User: The target is an HPt domain-containing protein from unclassified Bacillota, possibly just one domain of it: MEENISLFIKDMGIDSLEDIVGLYQDFMDECNQLVLEIEKSFEENSFDMVFTEKLLHNLKGVSANLYVNEVFEKATILDDLLKTQDKNSYVYKEMFHLWQQVLAAYTVAKVGIINYFLQRGYNLTS
The starting design is an 83-residue minibinder: MKLTVKVYKNEEEKRLVLAIKDEETGRYKFVKVSFPDVEKVDVKNFTAERLESIREQLKSARGYGLSEEVIEVVIEILKEKAQ

Predicted starting complex, target first:
């Protein structure tokens, strides 16, 4: 995450690190909600693949916007799979396995974001 | 249409950075607007002249893909922050 956040700061040209912290706090707040909703979707008796793809697509997009590349990469793989599945014939176990990889990447990314700003005097909440 | 606009300064490059968030998707567009006197700008209280400059730059900004409707919503949000 250090290189990714540093590149984001350089590319955006925002002067205040406090403002950058706010963007990454907003990212985590949004993604925490998306993750909860996606987890709930996988746990339901009737899997809503269209709705889950919509949430995954949003997770992919917000991750790309803030250079959270590992989440973007894993979310892209799952989103591509969701878009190609027939709602009458789909591989739930493979989708769930890929989701676990997205969730693992997000967990690592949150730690990296928190540590980056903590080292610079800013506290974020997970 | 539900948008949030945050404004950041880049004094070195004499620019404002507008972070335009689509609240339905959580996605941002980051738009840079030139302001030679950026260090003197109060981003919570734009003058009418400065709002017009921002509008004109948003209209002319190729590659951002902002519709006229989106531009006017952004300007109205910035105007409301002037309270």
């Amino acid at each position: 995450m250090e290189e990714n956040i540093s590149l984001f700061i350089k590319d955006m040209g925002i002067d205040s690190l406090e403002d950058i912290v706010g963007l990454y706090q907003d990212f985590m707040d949004e993604c925490n909600q998306l993750v909860l909703e996606i987890e709930k979707s996988f746990e339901e008796n009737s899997f809503d693949m269209v709705f889950t793809e919509k949430l995954l697509h949003n997770l992919k997009g917000v991750s790309a916007n803030l250079y959270v590349n590992e989440v973007f990469e894993k979310a892209t793989i799952l989103d591509d799979l969701l878009k190609t599945q027939d709602k009458n014939s789909y591989v739930y176990k493979e989708m769930f396995h890929l989701w676990q990889q997205v969730l693992a990447a997000y967990t690592v990314a949150k730690v990296g974001i928190i540590n980056y700003f903590l080292q610079r005097g800013y506290n974020l909440t997970s | 249409m539900k948008l949030t606009v945050k404004v950041y300064k880049n004094e070195e490059e004499k620019r404002l950075v507008l972070a335009i968030k689509d609240e339905e998707t959580g996605r941002y567009k980051f738009v840079k607007v030139s302001f030679p006197d950026v260090e003197k700008v109060d981003v919570k209280n734009f003058t009418a002249e400065r709002l017009e400059s921002i509008r004109e730059q948003l209209k002319s900004a190729r590659g951002y893909g902002l519709s006229e409707e989106v531009i006017e919503v952004v300007i109205e949000i910035l105007k409301e922050k002037a309270q």
Where do they meet?

Advisor: The binder's strands lie against a mostly helical site. The target offers nonpolar F8, M12, L23 and L66, acidic D11, D19, D26 and E30, a loop from G13 to D15, and a stretch including H57, G61 and N65. All structures and outcomes here are computed predictions, unverified by experiment.

User: Would K32S tighten or loosen the binder's grip?

Advisor: Loosen it, by prediction. The binder's K32, on strand 3, hydrogen-bonds to the backbone of target D11. Serine is probably too short to reach, and the candidate has no reliable placement.

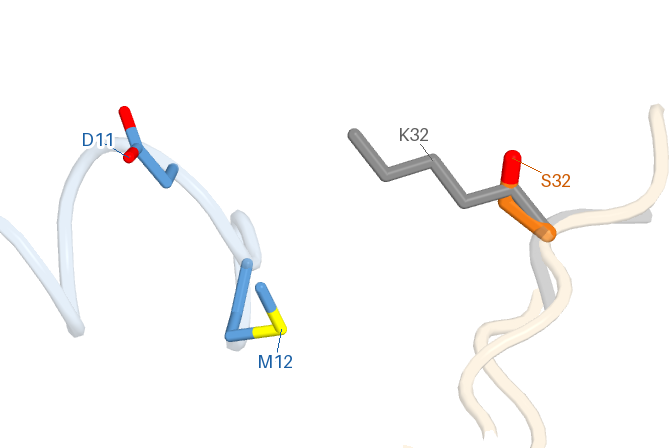
K32S overlaid on the earlier pose near target D11 and M12, with the old side chain gray, the new orange and target residues blue. In every panel, a dashed line is a polar contact in that particular model; only those that persist from model to model count as bonds in the text.

User: Imagine a version differing only by Y8Q. How does its affinity compare?

Advisor: Predicted affinity is lower than the reference's. The binder's Y8, on strand 1, rests against target I14 and D19. Glutamine may replace that ring contact poorly, though its position is uncertain.

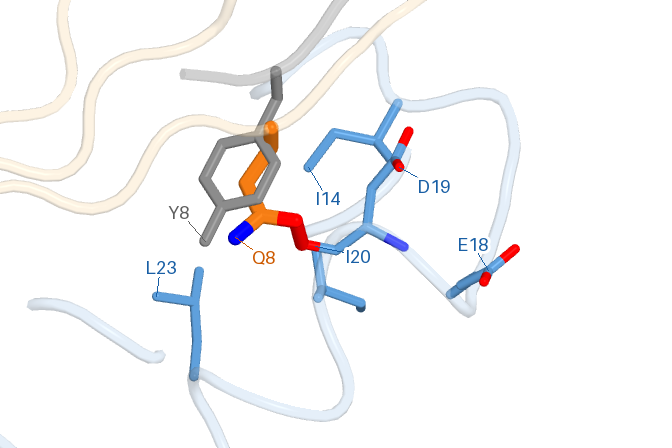
Y8Q with target I14, D19 and L23.

User: Is F30K an upgrade?

Advisor: No, a predicted downgrade. The binder's F30, on strand 3, nestles against target F8, M12 and L23. Lysine's docking is unresolved, but a charge likely suits this oily patch badly.

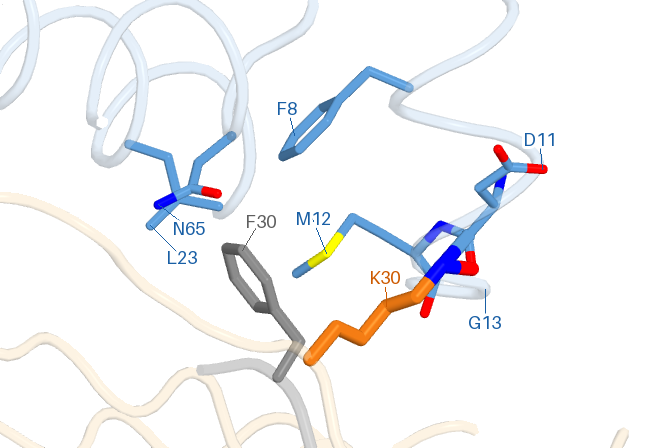
F30K with target F8, M12 and L23.

User: Which way does K9Y/F30L shift affinity?

Advisor: Downward, it likely drops, and the binding mode becomes unclear. The binder's K9, on strand 1, bonds backbone to backbone with target D15, which tyrosine could also do. Leucine may cover the oily patch less fully than F30, but neither mutation is isolated.

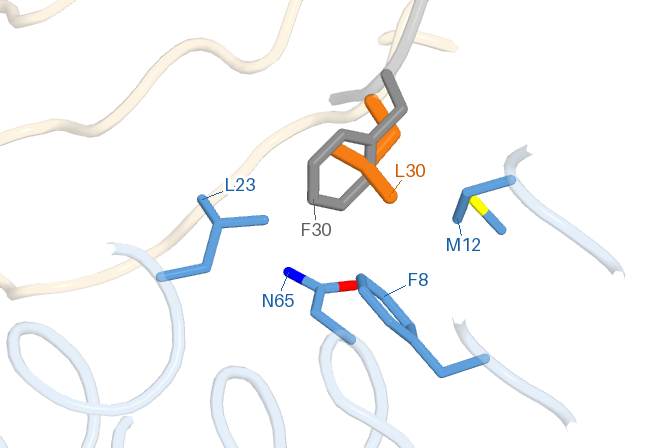
F30L with target F8, M12, L23 and N65.

User: Does R27Q give better affinity than the reference?

Advisor: Yes, better predicted affinity, so this candidate becomes the reference. The binder's R27, on strand 3, hydrogen-bonds to the side chain and backbone of target H57 and lies against H57 and G61. Glutamine keeps only the G61 contact. Losing bonds doesn't explain a gain, though a shorter, neutral side chain may fit more easily.

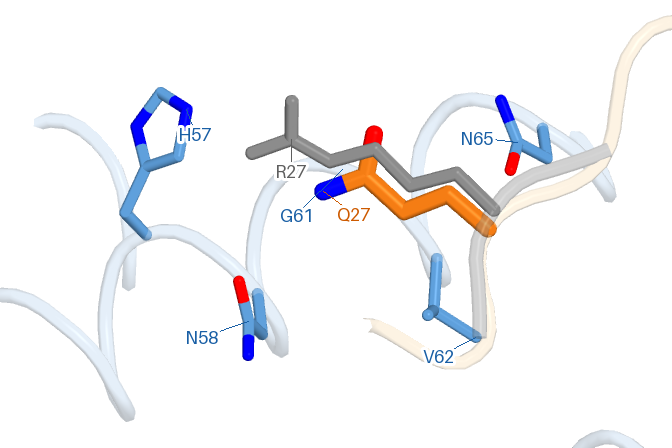
R27Q with target H57, G61 and N65.

User: With K6Y/K32R, would the binder hold on more firmly?

Advisor: No, far less firmly in the prediction, with no settled pose. The binder's K6, on strand 1, forms a salt bridge with target D26, which tyrosine cannot do. K32 bonds to target D11 and now also leans on M12, where arginine's broader tip may not fit. Either mutation could be responsible.

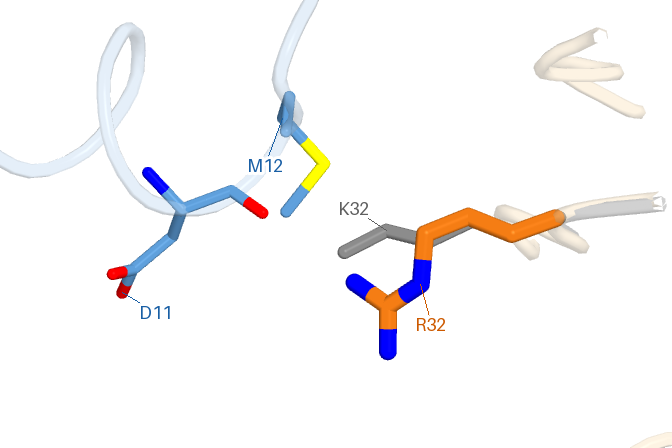
K32R overlaid on the earlier pose near target D11 and M12.

User: Would N10Y/V17Y tighten or loosen the grip?

Advisor: It is expected to loosen greatly. The binder's N10, on strand 1, sits against target G13 and hydrogen-bonds to its backbone, while V17, on strand 2, meets target I14. The tyrosines may crowd this loop, but their placement and separate effects are unknown.

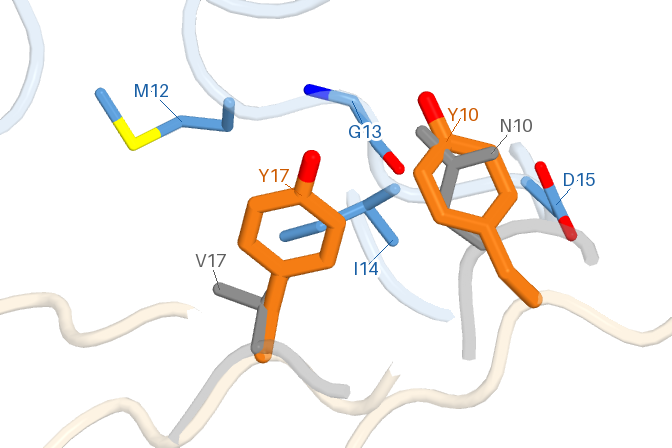
N10Y/V17Y overlaid on the earlier pose near target G13 and I14.

User: Suppose the only change is N10L. How does affinity compare?

Advisor: It is predicted to be much lower. Leucine is close to asparagine in size but lacks the amide that bonds to target G13. No dependable pose emerges, yet both replacements at binder position 10 are consistent with that amide mattering.

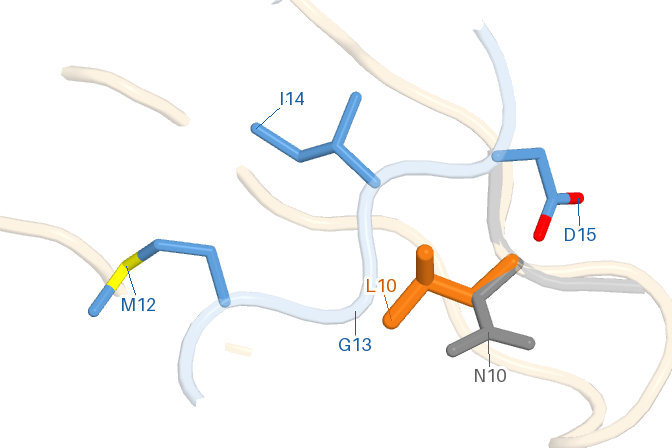
N10L overlaid on the earlier pose near target G13 and its neighbors.

User: Is K21A an upgrade?

Advisor: No, a large predicted downgrade, with uncertain docking. The binder's K21, on strand 2, only grazes target E30, too little to explain such a loss. Its positive charge may help near this acidic surface.

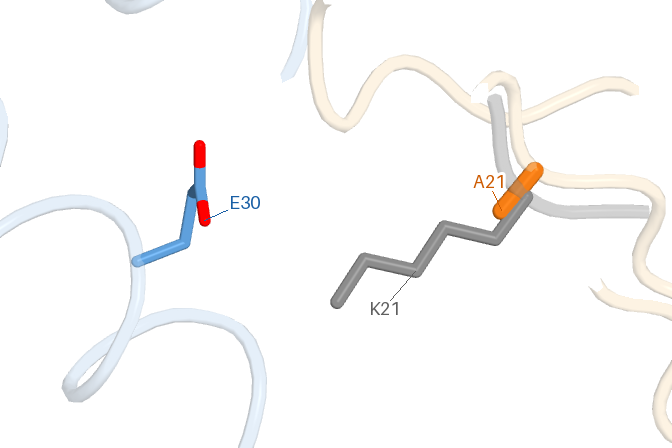
K21A with target E30.

User: In which direction does F30H move affinity?

Advisor: Sharply downward, by prediction, and the pose is unresolved. Histidine keeps a ring but is smaller and more polar than phenylalanine, so it probably complements target F8, M12 and L23 poorly.

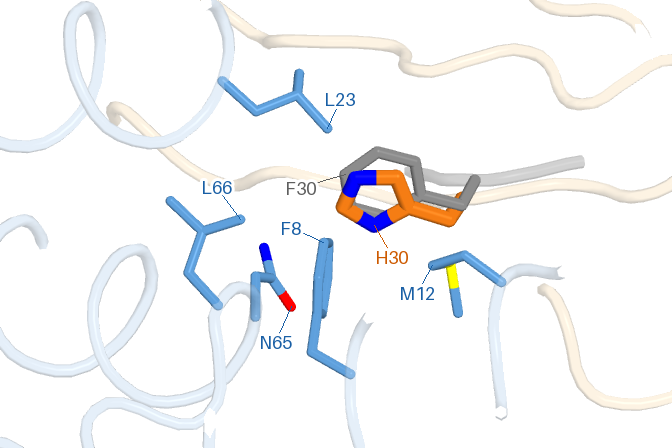
F30H with target F8, M12 and L23.

User: Does K21R improve on the reference's affinity?

Advisor: No, predicted affinity is poorer, though it falls less than with alanine. Arginine keeps the positive charge near target E30, so lysine's shape may matter too. Without a trustworthy pose, that remains an inference.

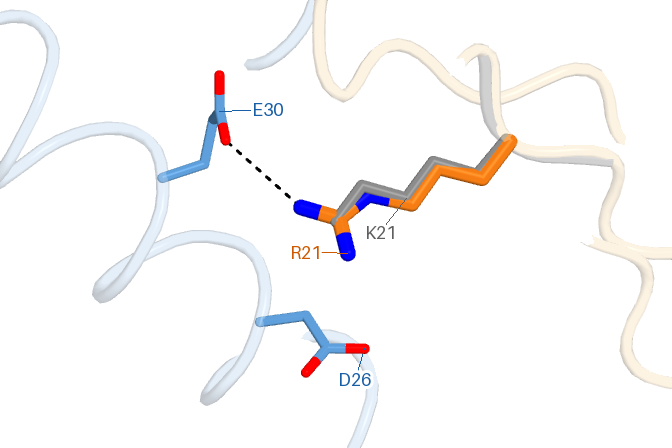
K21R with target D26 and E30.

User: Would Y8T make the binder hold on more firmly?

Advisor: No, its computed hold is far weaker. In this reference, the binder's Y8 touches target L23 as well as I14 and D19. Short, branched threonine may sit awkwardly there, but the model cannot place this candidate with confidence.

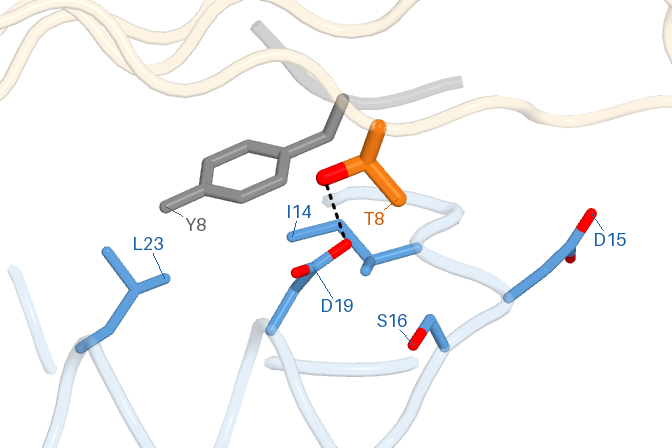
Y8T with target I14, D19 and L23.

User: Would Y8S/E39D tighten or loosen the grip?

Advisor: Tighten it greatly, by prediction, making this the new reference. The binder's S8 gives up target L23, keeps I14 and gains a hydrogen bond to D19. The binder's Y28 also gains contact with target L66. Binder position 39, in a loop, has no lasting target contact before or after.

Serine may fit its hydroxyl where threonine's extra methyl or glutamine's length would interfere. Still, it is never tested without E39D, so the credit belongs to the pair.

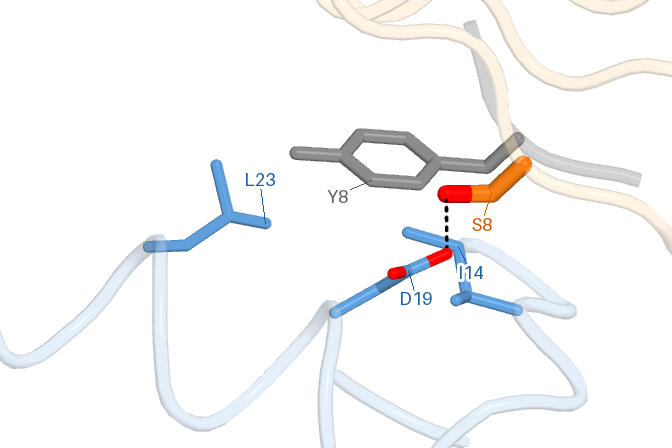
Y8S with target I14, D19 and L23.

User: Imagine the reference with just A19E. How does affinity compare?

Advisor: Much lower affinity is predicted, with no clear binding mode. The binder's A19, on strand 2, just brushes target L23. Glutamate likely brings unwelcome bulk and charge beside that nonpolar residue.

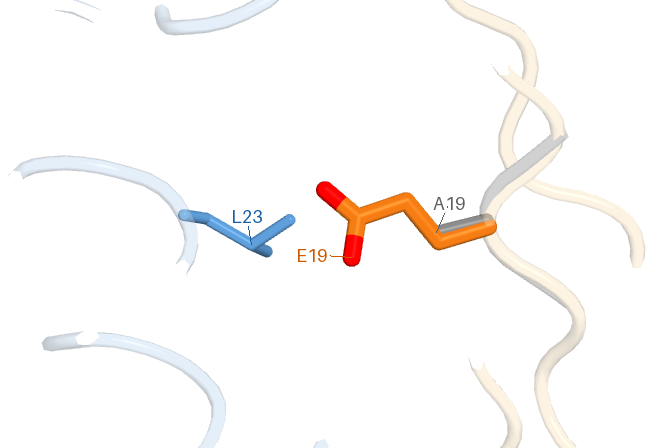
A19E overlaid on the earlier pose near target L23.

User: Is K9I/K32N an upgrade?

Advisor: No, a steep predicted downgrade, leaving the docking in doubt. Isoleucine could in principle keep K9's backbone bond to target D15, while asparagine may fall short of K32's contacts with target D11 and M12. Both mutations remove positive charge near acidic residues, and their effects can't be separated.

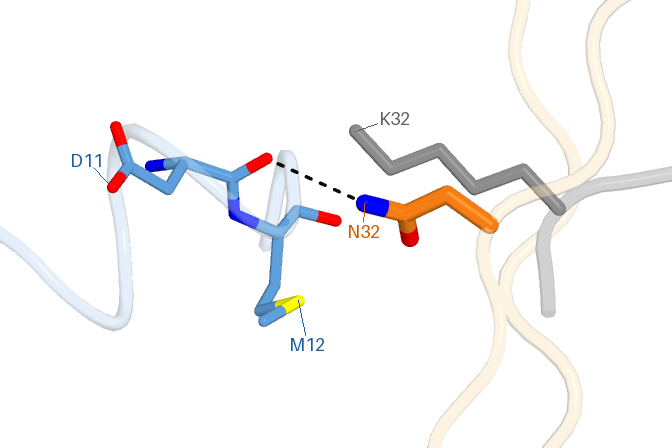
K32N with target D11 and M12.

User: Which way does V17A/F30W shift affinity?

Advisor: Far downward, in the model. Alanine offers target I14 less surface than valine, and tryptophan may overfill F30's spot against target F8, M12, L23 and now N65. The arrangement is uncertain, and neither mutation can be singled out.

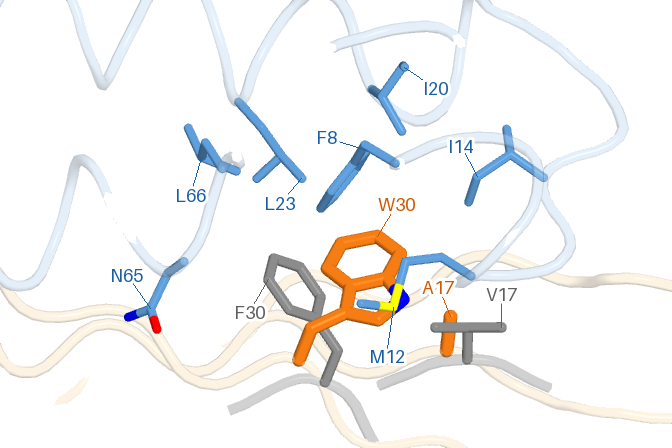
V17A/F30W with target F8, M12, I14, L23 and N65.

User: Does E11K give better affinity than the reference?

Advisor: Yes, better predicted affinity, and it is carried forward. The binder's E11, in a loop, hydrogen-bonds through its backbone to target D15 but puts a negative charge close to that aspartate. Lysine keeps the bond and likely helps by removing the repulsion, since no new salt bridge appears.

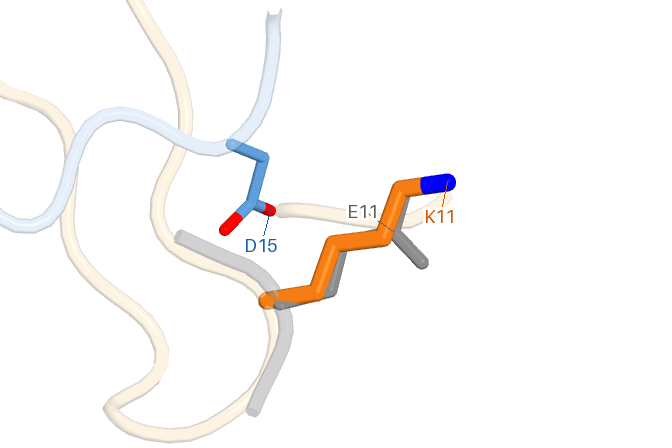
E11K with target D15.

User: Which design is best overall?

Advisor: The one carrying Y8S/E11K/R27Q/E39D, which has a confidently modelled interface and is predicted to bind far better than the start: MKLTVKVSKNKEEKRLVLAIKDEETGQYKFVKVSFPDVDKVDVKNFTAERLESIREQLKSARGYGLSEEVIEVVIEILKEKAQ

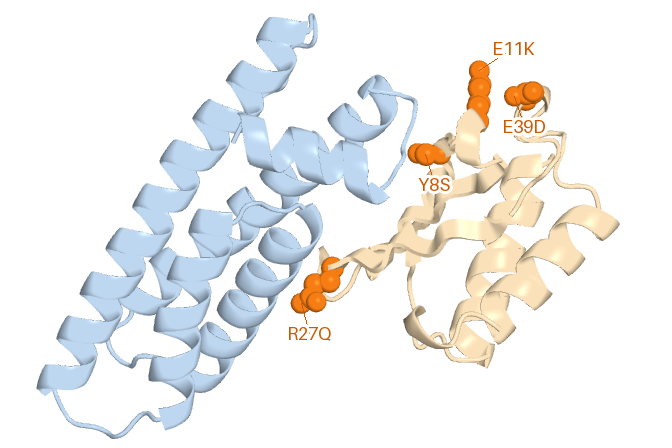
The final complex, with the target pale blue, the binder pale orange and side chains that differ from the start as orange spheres.

User: What does this target want from a binder?

Advisor: The predictions favor a nonpolar center ringed by polar contacts. Phenylalanine at binder position 30 covers target F8, M12 and L23. Beside it, the binder's Y28 meets target L23, N65 and L66, though no candidate tests it.

Along the target's G13 to D15 loop, they favor the binder's N10 amide, compact V17, and backbone bonds from positions 9 and 11. Serine at binder position 8, bonding to target D19, is favored together with D39. Near target G61, glutamine is preferred to arginine at binder position 27.

Lysines suit the acidic rim. In the final model, binder K6 and K21 form salt bridges with target D26 and E30 respectively, K32 reaches the backbone of target D11, and K11 lies by target D15.

The predictions argue against glutamate at binder positions 11 and 19, polar replacements for F30, glutamine or threonine at position 8, and losing N10's amide. Even swapping lysine for arginine at position 21 is expected to cost affinity.